Minibinder design against a DUF501 domain-containing protein

The target is a DUF501 domain-containing protein from Hydrogenothermaceae.

Target sequence: MIYDLGYIIYSRVNKQKQPNPTRYWLYDKKLDRLISKLEEKGEIKKISQIITEDEKIFNQMLNLHKKDIENRKRFVAENPDLPEVFKKALLDETVGIGGIKNYWEKPFKVKCLHLWTAYHLANKEFENFIGEYVLEKIKNLKD

Starting binder sequence: GSKKEMDREYDKFKAEEHNEAERKVEELKKQGLSKTEVNFQAAEIRMDAMERISDKYDELERRYSQ

Folding the sequences together gives this model.
Amino acid sequence: MIYDLGYIIYSRVNKQKQPNPTRYWLYDKKLDRLISKLEEKGEIKKISQIITEDEKIFNQMLNLHKKDIENRKRFVAENPDLPEVFKKALLDETVGIGGIKNYWEKPFKVKCLHLWTAYHLANKEFENFIGEYVLEKIKNLKD
Amino acid sequence: GSKKEMDREYDKFKAEEHNEAERKVEELKKQGLSKTEVNFQAAEIRMDAMERISDKYDELERRYSQ
Repeated sequence: MIYDLGYIIYSRVNKQKQPNPTRYWLYDKKLDRLISKLEEKGEIKKISQIITEDEKIFNQMLNLHKKDIENRKRFVAENPDLPEVFKKALLDETVGIGGIKNYWEKPFKVKCLHLWTAYHLANKEFENFIGEYVLEKIKNLKD
Repeated sequence: GSKKEMDREYDKFKAEEHNEAERKVEELKKQGLSKTEVNFQAAEIRMDAMERISDKYDELERRYSQ
């Protein structure tokens, strides 16, 4: 259901590998469409407000960004022959999960629900409020 | 119904694509490439699988909507 692309994306337009701060990708189109329906109903804005207004949840989400930044640093250290463009992009500490810039700012920047759901499912250390919310909403839609 | 049949076929296709992609990645690791080159090629293999899985869903949706 989830692929780990290891902070690398292949650009079919340019026929080359590029850095990508989004590590985990959802590959289930059925789940992807269900998540998109939640986005169409305005759930991103609702979730952003909930996170922004609850300091405990906001800090939990900040810590996930920081953890992914540390994982990117480890990836660069383990791959010393990475092109310089990869090192510059992946070592930028102002950029969090999914390429979210200045992730500490309020209102909380969700970007998309697919992103957080993919991270939630891919790795126990990235289980998160947004992933839990999305999966519960989808479960109730099927019932 | 036909939706359950579509879901079973899709799940089978996803598993087959995943297993093939991971087999290719494991064979790749045996070729003496640098860790970075292995990671670059693995990303491409996995992205190609993701696209085939996505395209398959659209194909199944057309077929089962008759």

All structures and outcomes here are model predictions, and experiments might show otherwise.

The first mutant carries D48W and R52K, both in the binder's second helix. D48 forms a salt bridge with target R12, while R52 has no lasting contact. The pair is predicted to stabilize the complex and becomes the running best. W48 lies against target Y10 and R12, and K52 stays free. A broad ring suits aromatic and arginine side chains, which may explain the gain, though neither replacement is tested alone.

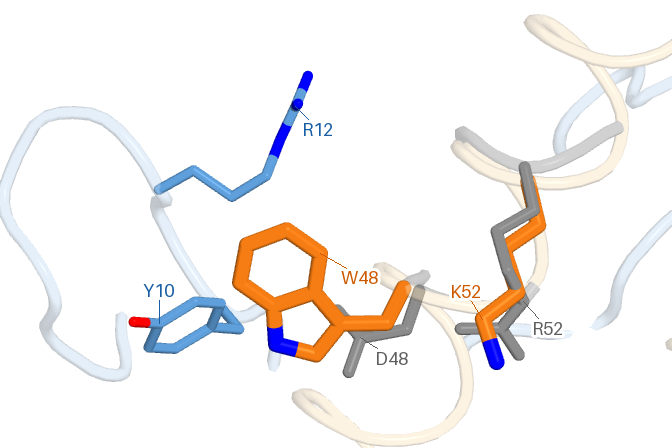
D48W and R52K with target Y10 and R12, showing old side chains in gray, new ones in orange and target residues in blue. The close-ups each come from a single predicted structure, whose polar contacts are dashed; only those that persist from model to model count as bonds in the text.

Next come K14M and E44P. In the first helix, K14 touches target Y27 and pairs with D28; in the second, E44 touches target Y10 and pairs with K17. Computed binding goes up, and both are carried forward. M14 and P44 meet the same partners without charge, suggesting that nonpolar contact serves well here. Binder E22 also gains a hydrogen bond to target Y3, while W48 leaves target Y10.

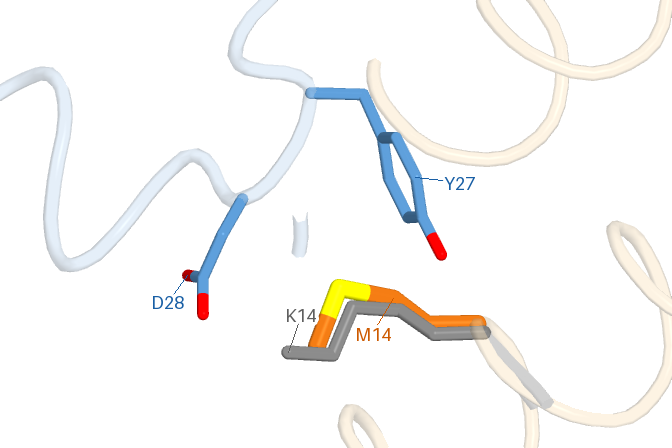
K14M with target Y27 and D28.

E22Q and R46Q alter residues on opposite helices: E22 hydrogen-bonds to target Y3, and R46 rests against Y3 and L5. The result is a large predicted loss. Q22 makes no stable contact, and Q46 keeps L5 and bonds to the target's D4 backbone but releases Y3. Losing hold of that tyrosine is a plausible cause.

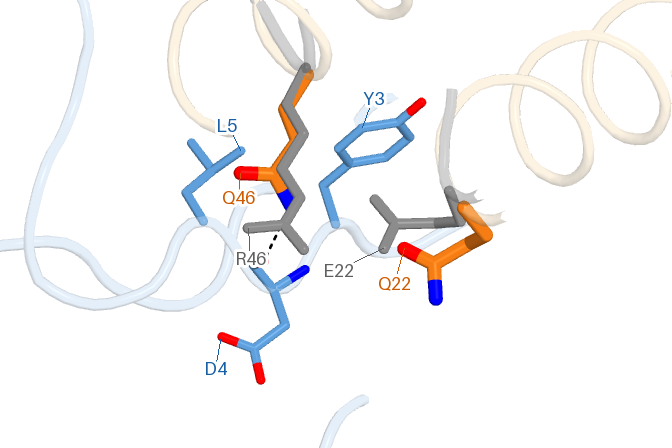
R46Q and E22Q with target Y3, D4 and L5.

F40M and Y57Q remove aromatic rings from the second helix. F40 sits among target I8, K17, P83 and F86, and Y57 lies along K29, K30 and R33. This mutant is less likely to bind, by the model. M40 loses P83 and Q57 retains only K29, so the slimmer side chains probably cover these surfaces less fully.

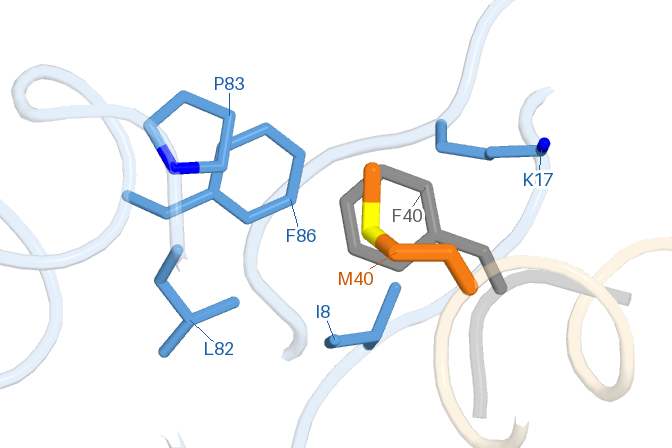
F40M with target I8, K17, L82, P83 and F86.

In the mutant with D11L and E51K, the old residues form salt bridges: D11 with target K30, close to the like-charged D28, and E51 with target R12. Computed binding is essentially unchanged, and neither is kept. L11 makes no lasting contact, while K51 still touches R12 despite their shared charge. Either these bridges matter little or the changes offset each other, perhaps helped by a new bridge from binder D7 to K30.

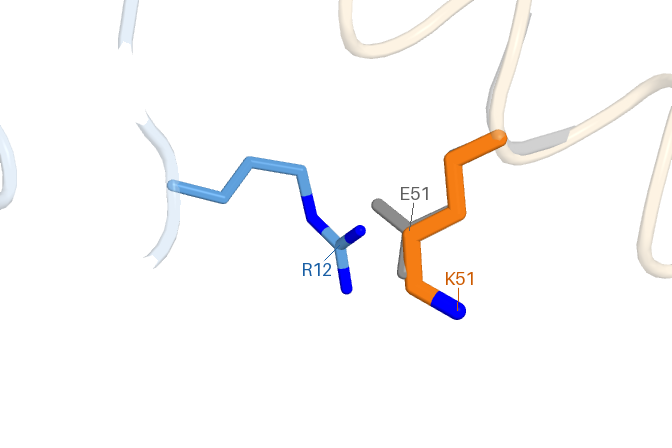
E51K with target R12.

D7E and E22S both fall in the first helix, where D7 only grazes target K30 and E22 bonds to target Y3. Computed binding goes down. The longer E7 reaches K30, but S22 loses Y3. Serine is probably too short to replace the glutamate's hydrogen bond.

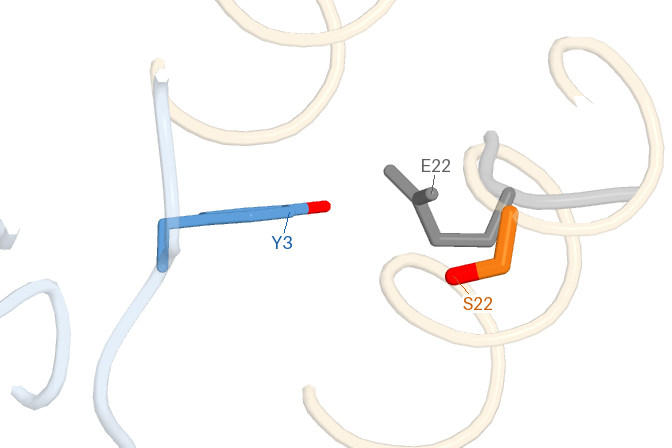
E22S with target Y3.

H18F and R46L put hydrophobic side chains where H18 touches target Y3 and Y27, and R46 touches Y3 and L5. They are predicted to destabilize the complex greatly. Both new residues keep those partners, and binder E22 merely loses some contact with Y3, so the contacts do not explain a drop this large.

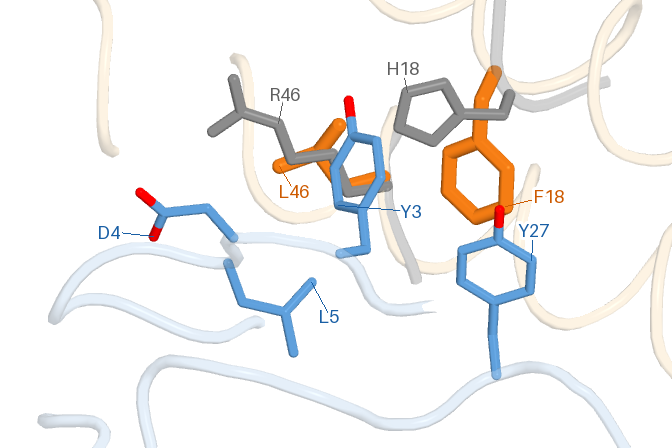
R46L and H18F with target Y3, D4, L5 and Y27.

The next mutant combines Y10D with E22Q. Binder Y10 hydrogen-bonds to the target's K29 backbone and leans on K30, while E22 holds target Y3. The model predicts a loss. D10 pairs with K30 but gives up the backbone bond and brings negative charge near target D28, and Q22 again lets go of Y3. Either could be responsible.

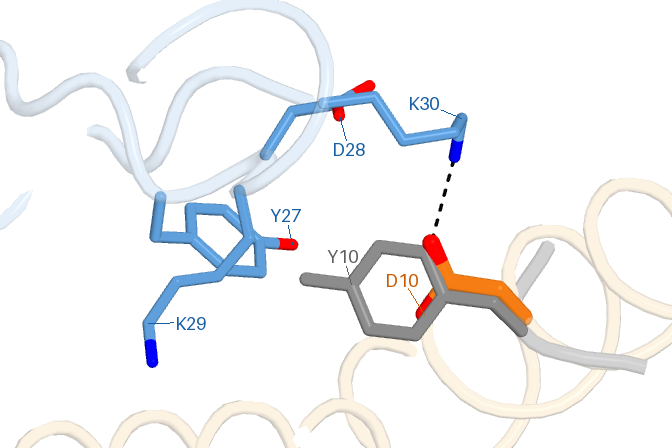
Y10D with target Y27, D28, K29 and K30.

Y10W changes the same binder tyrosine, alongside S34E in the loop between the helices, where S34 hydrogen-bonds to target D81. The pair is predicted to destabilize the complex. W10 touches target K29 and K30 without the backbone bond. E34 sets an acid beside D81, and binder T36 also loses its bond to that residue. Lost hydrogen bonds and charge repulsion are the likely costs.

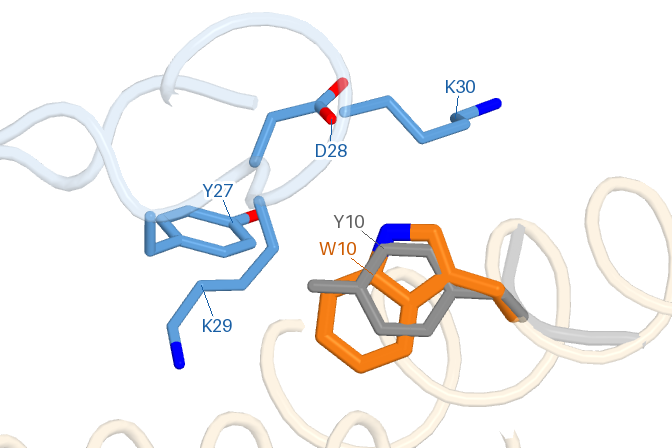
Y10W with target Y27, D28, K29 and K30.

R46D and E51M replace the arginine lying on target Y3 and L5 and the glutamate paired with target R12. Computed binding falls steeply. The model cannot place this binder reliably, so its contacts are unknown. A short acid would seem a poor cover for a tyrosine and a leucine.

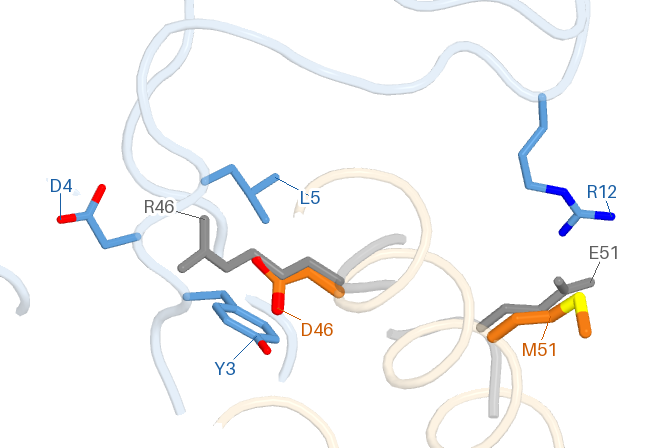
R46D and E51M with target Y3, D4, L5 and R12, the mutant overlaid on the earlier design's pose.

M50L is paired with E51K. M50 nestles among target Y3, L5, W25 and Y27, next to E51 and its bridge to R12. A predicted gain makes this mutant the running best. L50 keeps the same neighbors, and K51 touches R12 without a bridge. Since E51K made no net difference alongside D11L, the less flexible leucine may be what helps in this hydrophobic patch, though it is never tested alone.

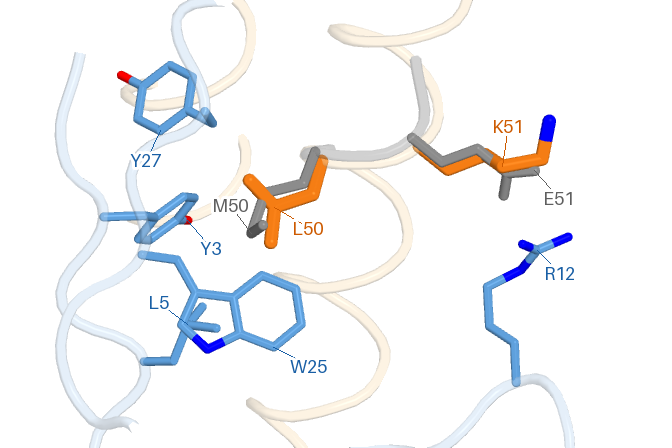
M50L and E51K with target Y3, L5, R12, W25 and Y27.

With E22D and N39L, the old contacts are E22's bond to target Y3 and N39's fit against target I8 and F75. The mutant is far less likely to bind, by the model. The shorter D22 misses Y3, and L39 keeps only F75. Binder S34 and T36 also lose hydrogen bonds to target D81 and N79 respectively, suggesting that the disturbance spreads to the loop.

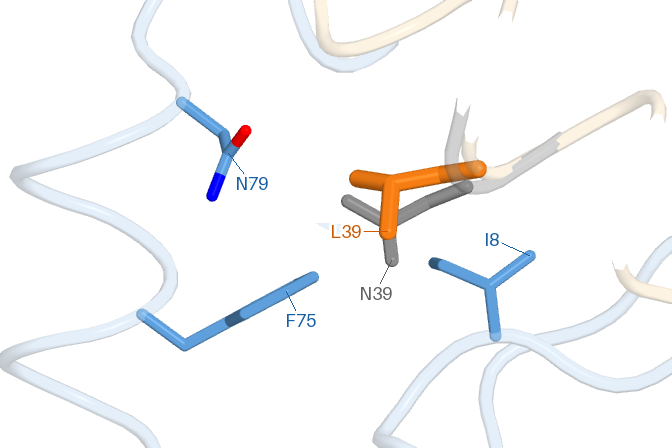
N39L with target I8, F75 and N79.

E22D, at the Y3 contact, appears again with A43Q. A43 sits against the target strand bearing I8, I9 and Y10. The predicted loss is large, and no trustworthy binding arrangement emerges. Glutamine may be too bulky where the helix runs so near the strand, although E22D could also contribute.

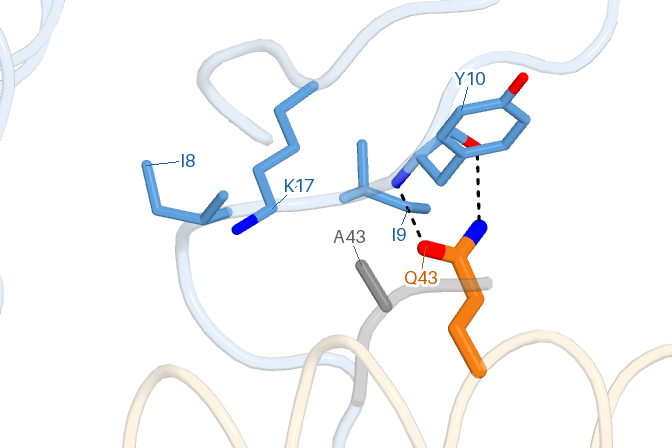
A43Q with target I8, I9, Y10 and K17.

N39A and P44D change residues that touch target I8 and F75, and target Y10 and K17, respectively. Computed binding goes down sharply. A39 keeps only F75, while D44 bridges to K17 but leaves target Y10, as does binder A43. The salt bridge apparently cannot make up for the lost contact along the strand.

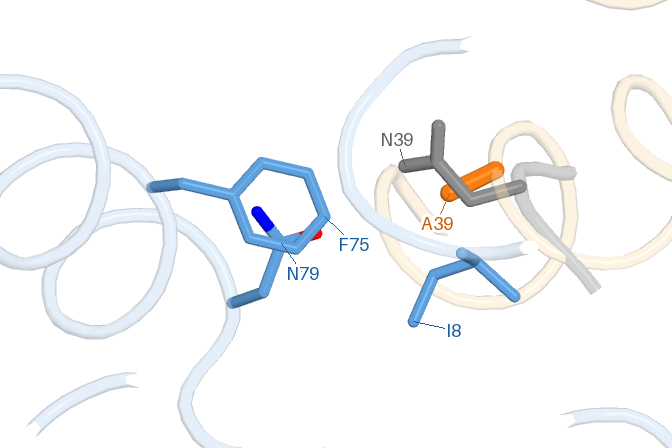
N39A with target I8, F75 and N79.

T36N and N39Q lie near the start of the second helix. T36 hydrogen-bonds to target N79 and D81 and touches L82, while N39 meets I8 and F75. Together they are predicted to destabilize the complex severely. The binder shifts, leaving N36 only touching N79, and Q39 near target G6, bonded to the D4 backbone. Losing threonine's hydrogen bonds probably helps unseat this end.

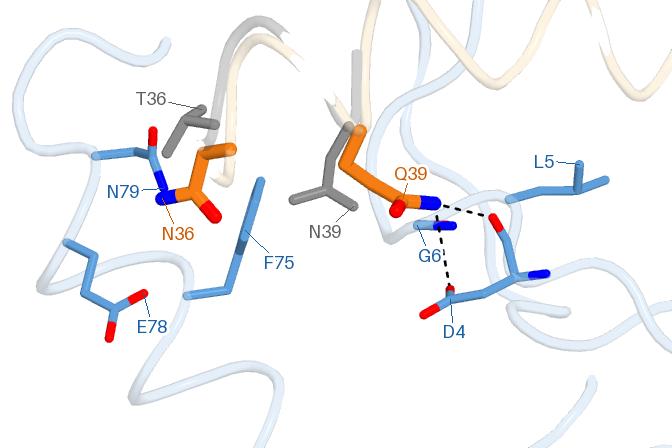
T36N and N39Q with target D4, L5, G6, F75, E78 and N79, the old binder overlaid on the new pose.

Another mutant joins T36N, at the target's N79 and D81, with R46Y, at its Y3 and L5. A large predicted loss follows. Y46 keeps its partners and N36 meets F75 and bonds to N79, but D81 and L82 are released and the binder shifts. Asparagine again seems unable to reproduce threonine's fit, though Y46 may share the blame.

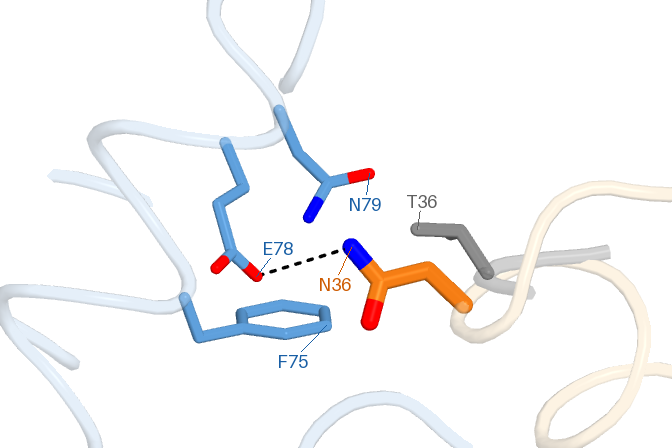
T36N with target F75, E78 and N79, the old binder overlaid on the new pose.

H18R and A49L enlarge side chains around target Y3, which H18 touches and A49 only brushes. Computed binding goes down. Both new residues contact Y3, while binder M47 loses target W25. The cause is unclear, but the extra bulk may nudge the helices out of place.

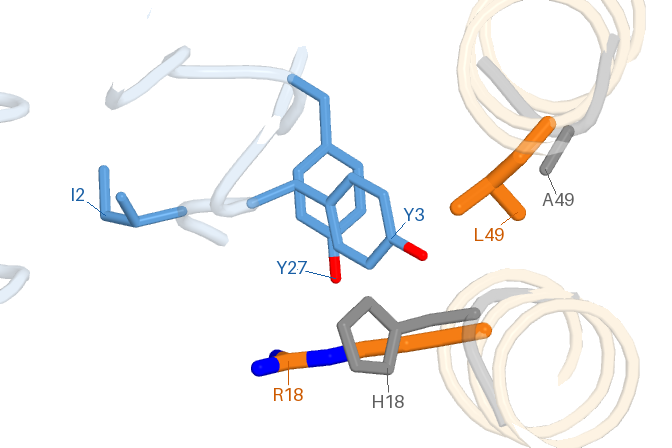
H18R and A49L with target I2, Y3 and Y27.

H18Y and A21Y add rings to the first helix, where H18 meets target Y3 and A21 scarcely reaches it. By the model, binding becomes far less likely. Both tyrosines touch Y3, but binder E22 loses it and N39 loses target I8. Crowding may be displacing contacts that matter more.

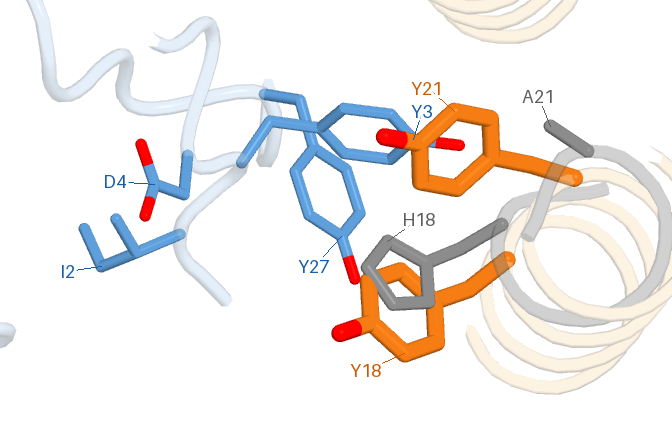
H18Y and A21Y with target I2, Y3, D4 and Y27.

P44D and R46K replace the proline against target Y10 and K17 and the arginine against Y3 and L5. The predicted loss is large. D44 again trades Y10 for a bridge to K17. K46 keeps L5 and bonds to the target's D4 backbone but leaves Y3, which also loses its bond from binder E22. Positive charge alone does not seem to substitute for arginine.

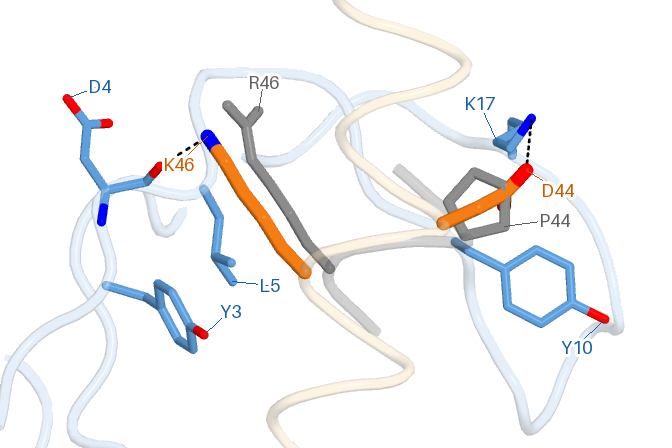
R46K and P44D with target Y3, D4, L5, Y10 and K17.

The best design overall carries K14M, E44P, D48W, M50L, E51K and R52K. Its interface is confidently modelled and its computed binding far exceeds the starting design's, although W48 ends with no lasting target contact.

Final binder sequence: GSKKEMDREYDKFMAEEHNEAERKVEELKKQGLSKTEVNFQAAPIRMWALKKISDKYDELERRYSQ

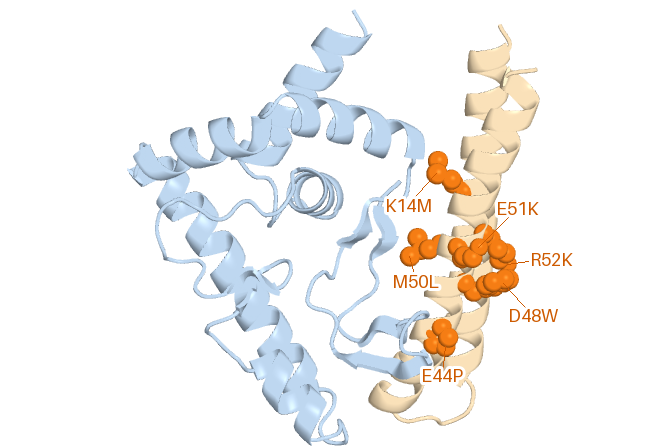
The final complex, with the target in pale blue, the binder in pale orange and side chains that differ from the start as orange spheres.

The predictions favor a largely nonpolar second helix along the target's strands: aromatic F40 among I8, K17, L82, P83 and F86, small A43 and uncharged P44 against target Y10, M47 over I9 and W25, and L50 among Y3, L5, W25 and Y27. Target Y3 is best served by the binder's H18, E22 and R46. At one end, the model prefers S34 and T36 bonded to the target's N79 and D81 region, with N39 beside I8 and F75. At the other, it prefers binder Y10 bonded to the target backbone, M14 against Y27 and D28, and Y57 along K29 and R33.

The salt bridges from binder positions 14, 44, 48 and 51 appear dispensable. The predictions argue against added bulk at 18, 21, 43 and 49, acids at 10, 34 and 44, and replacing E22, T36, N39 or R46. Because every mutant carries two replacements, these preferences are inferences, firmest where several different pairings agree.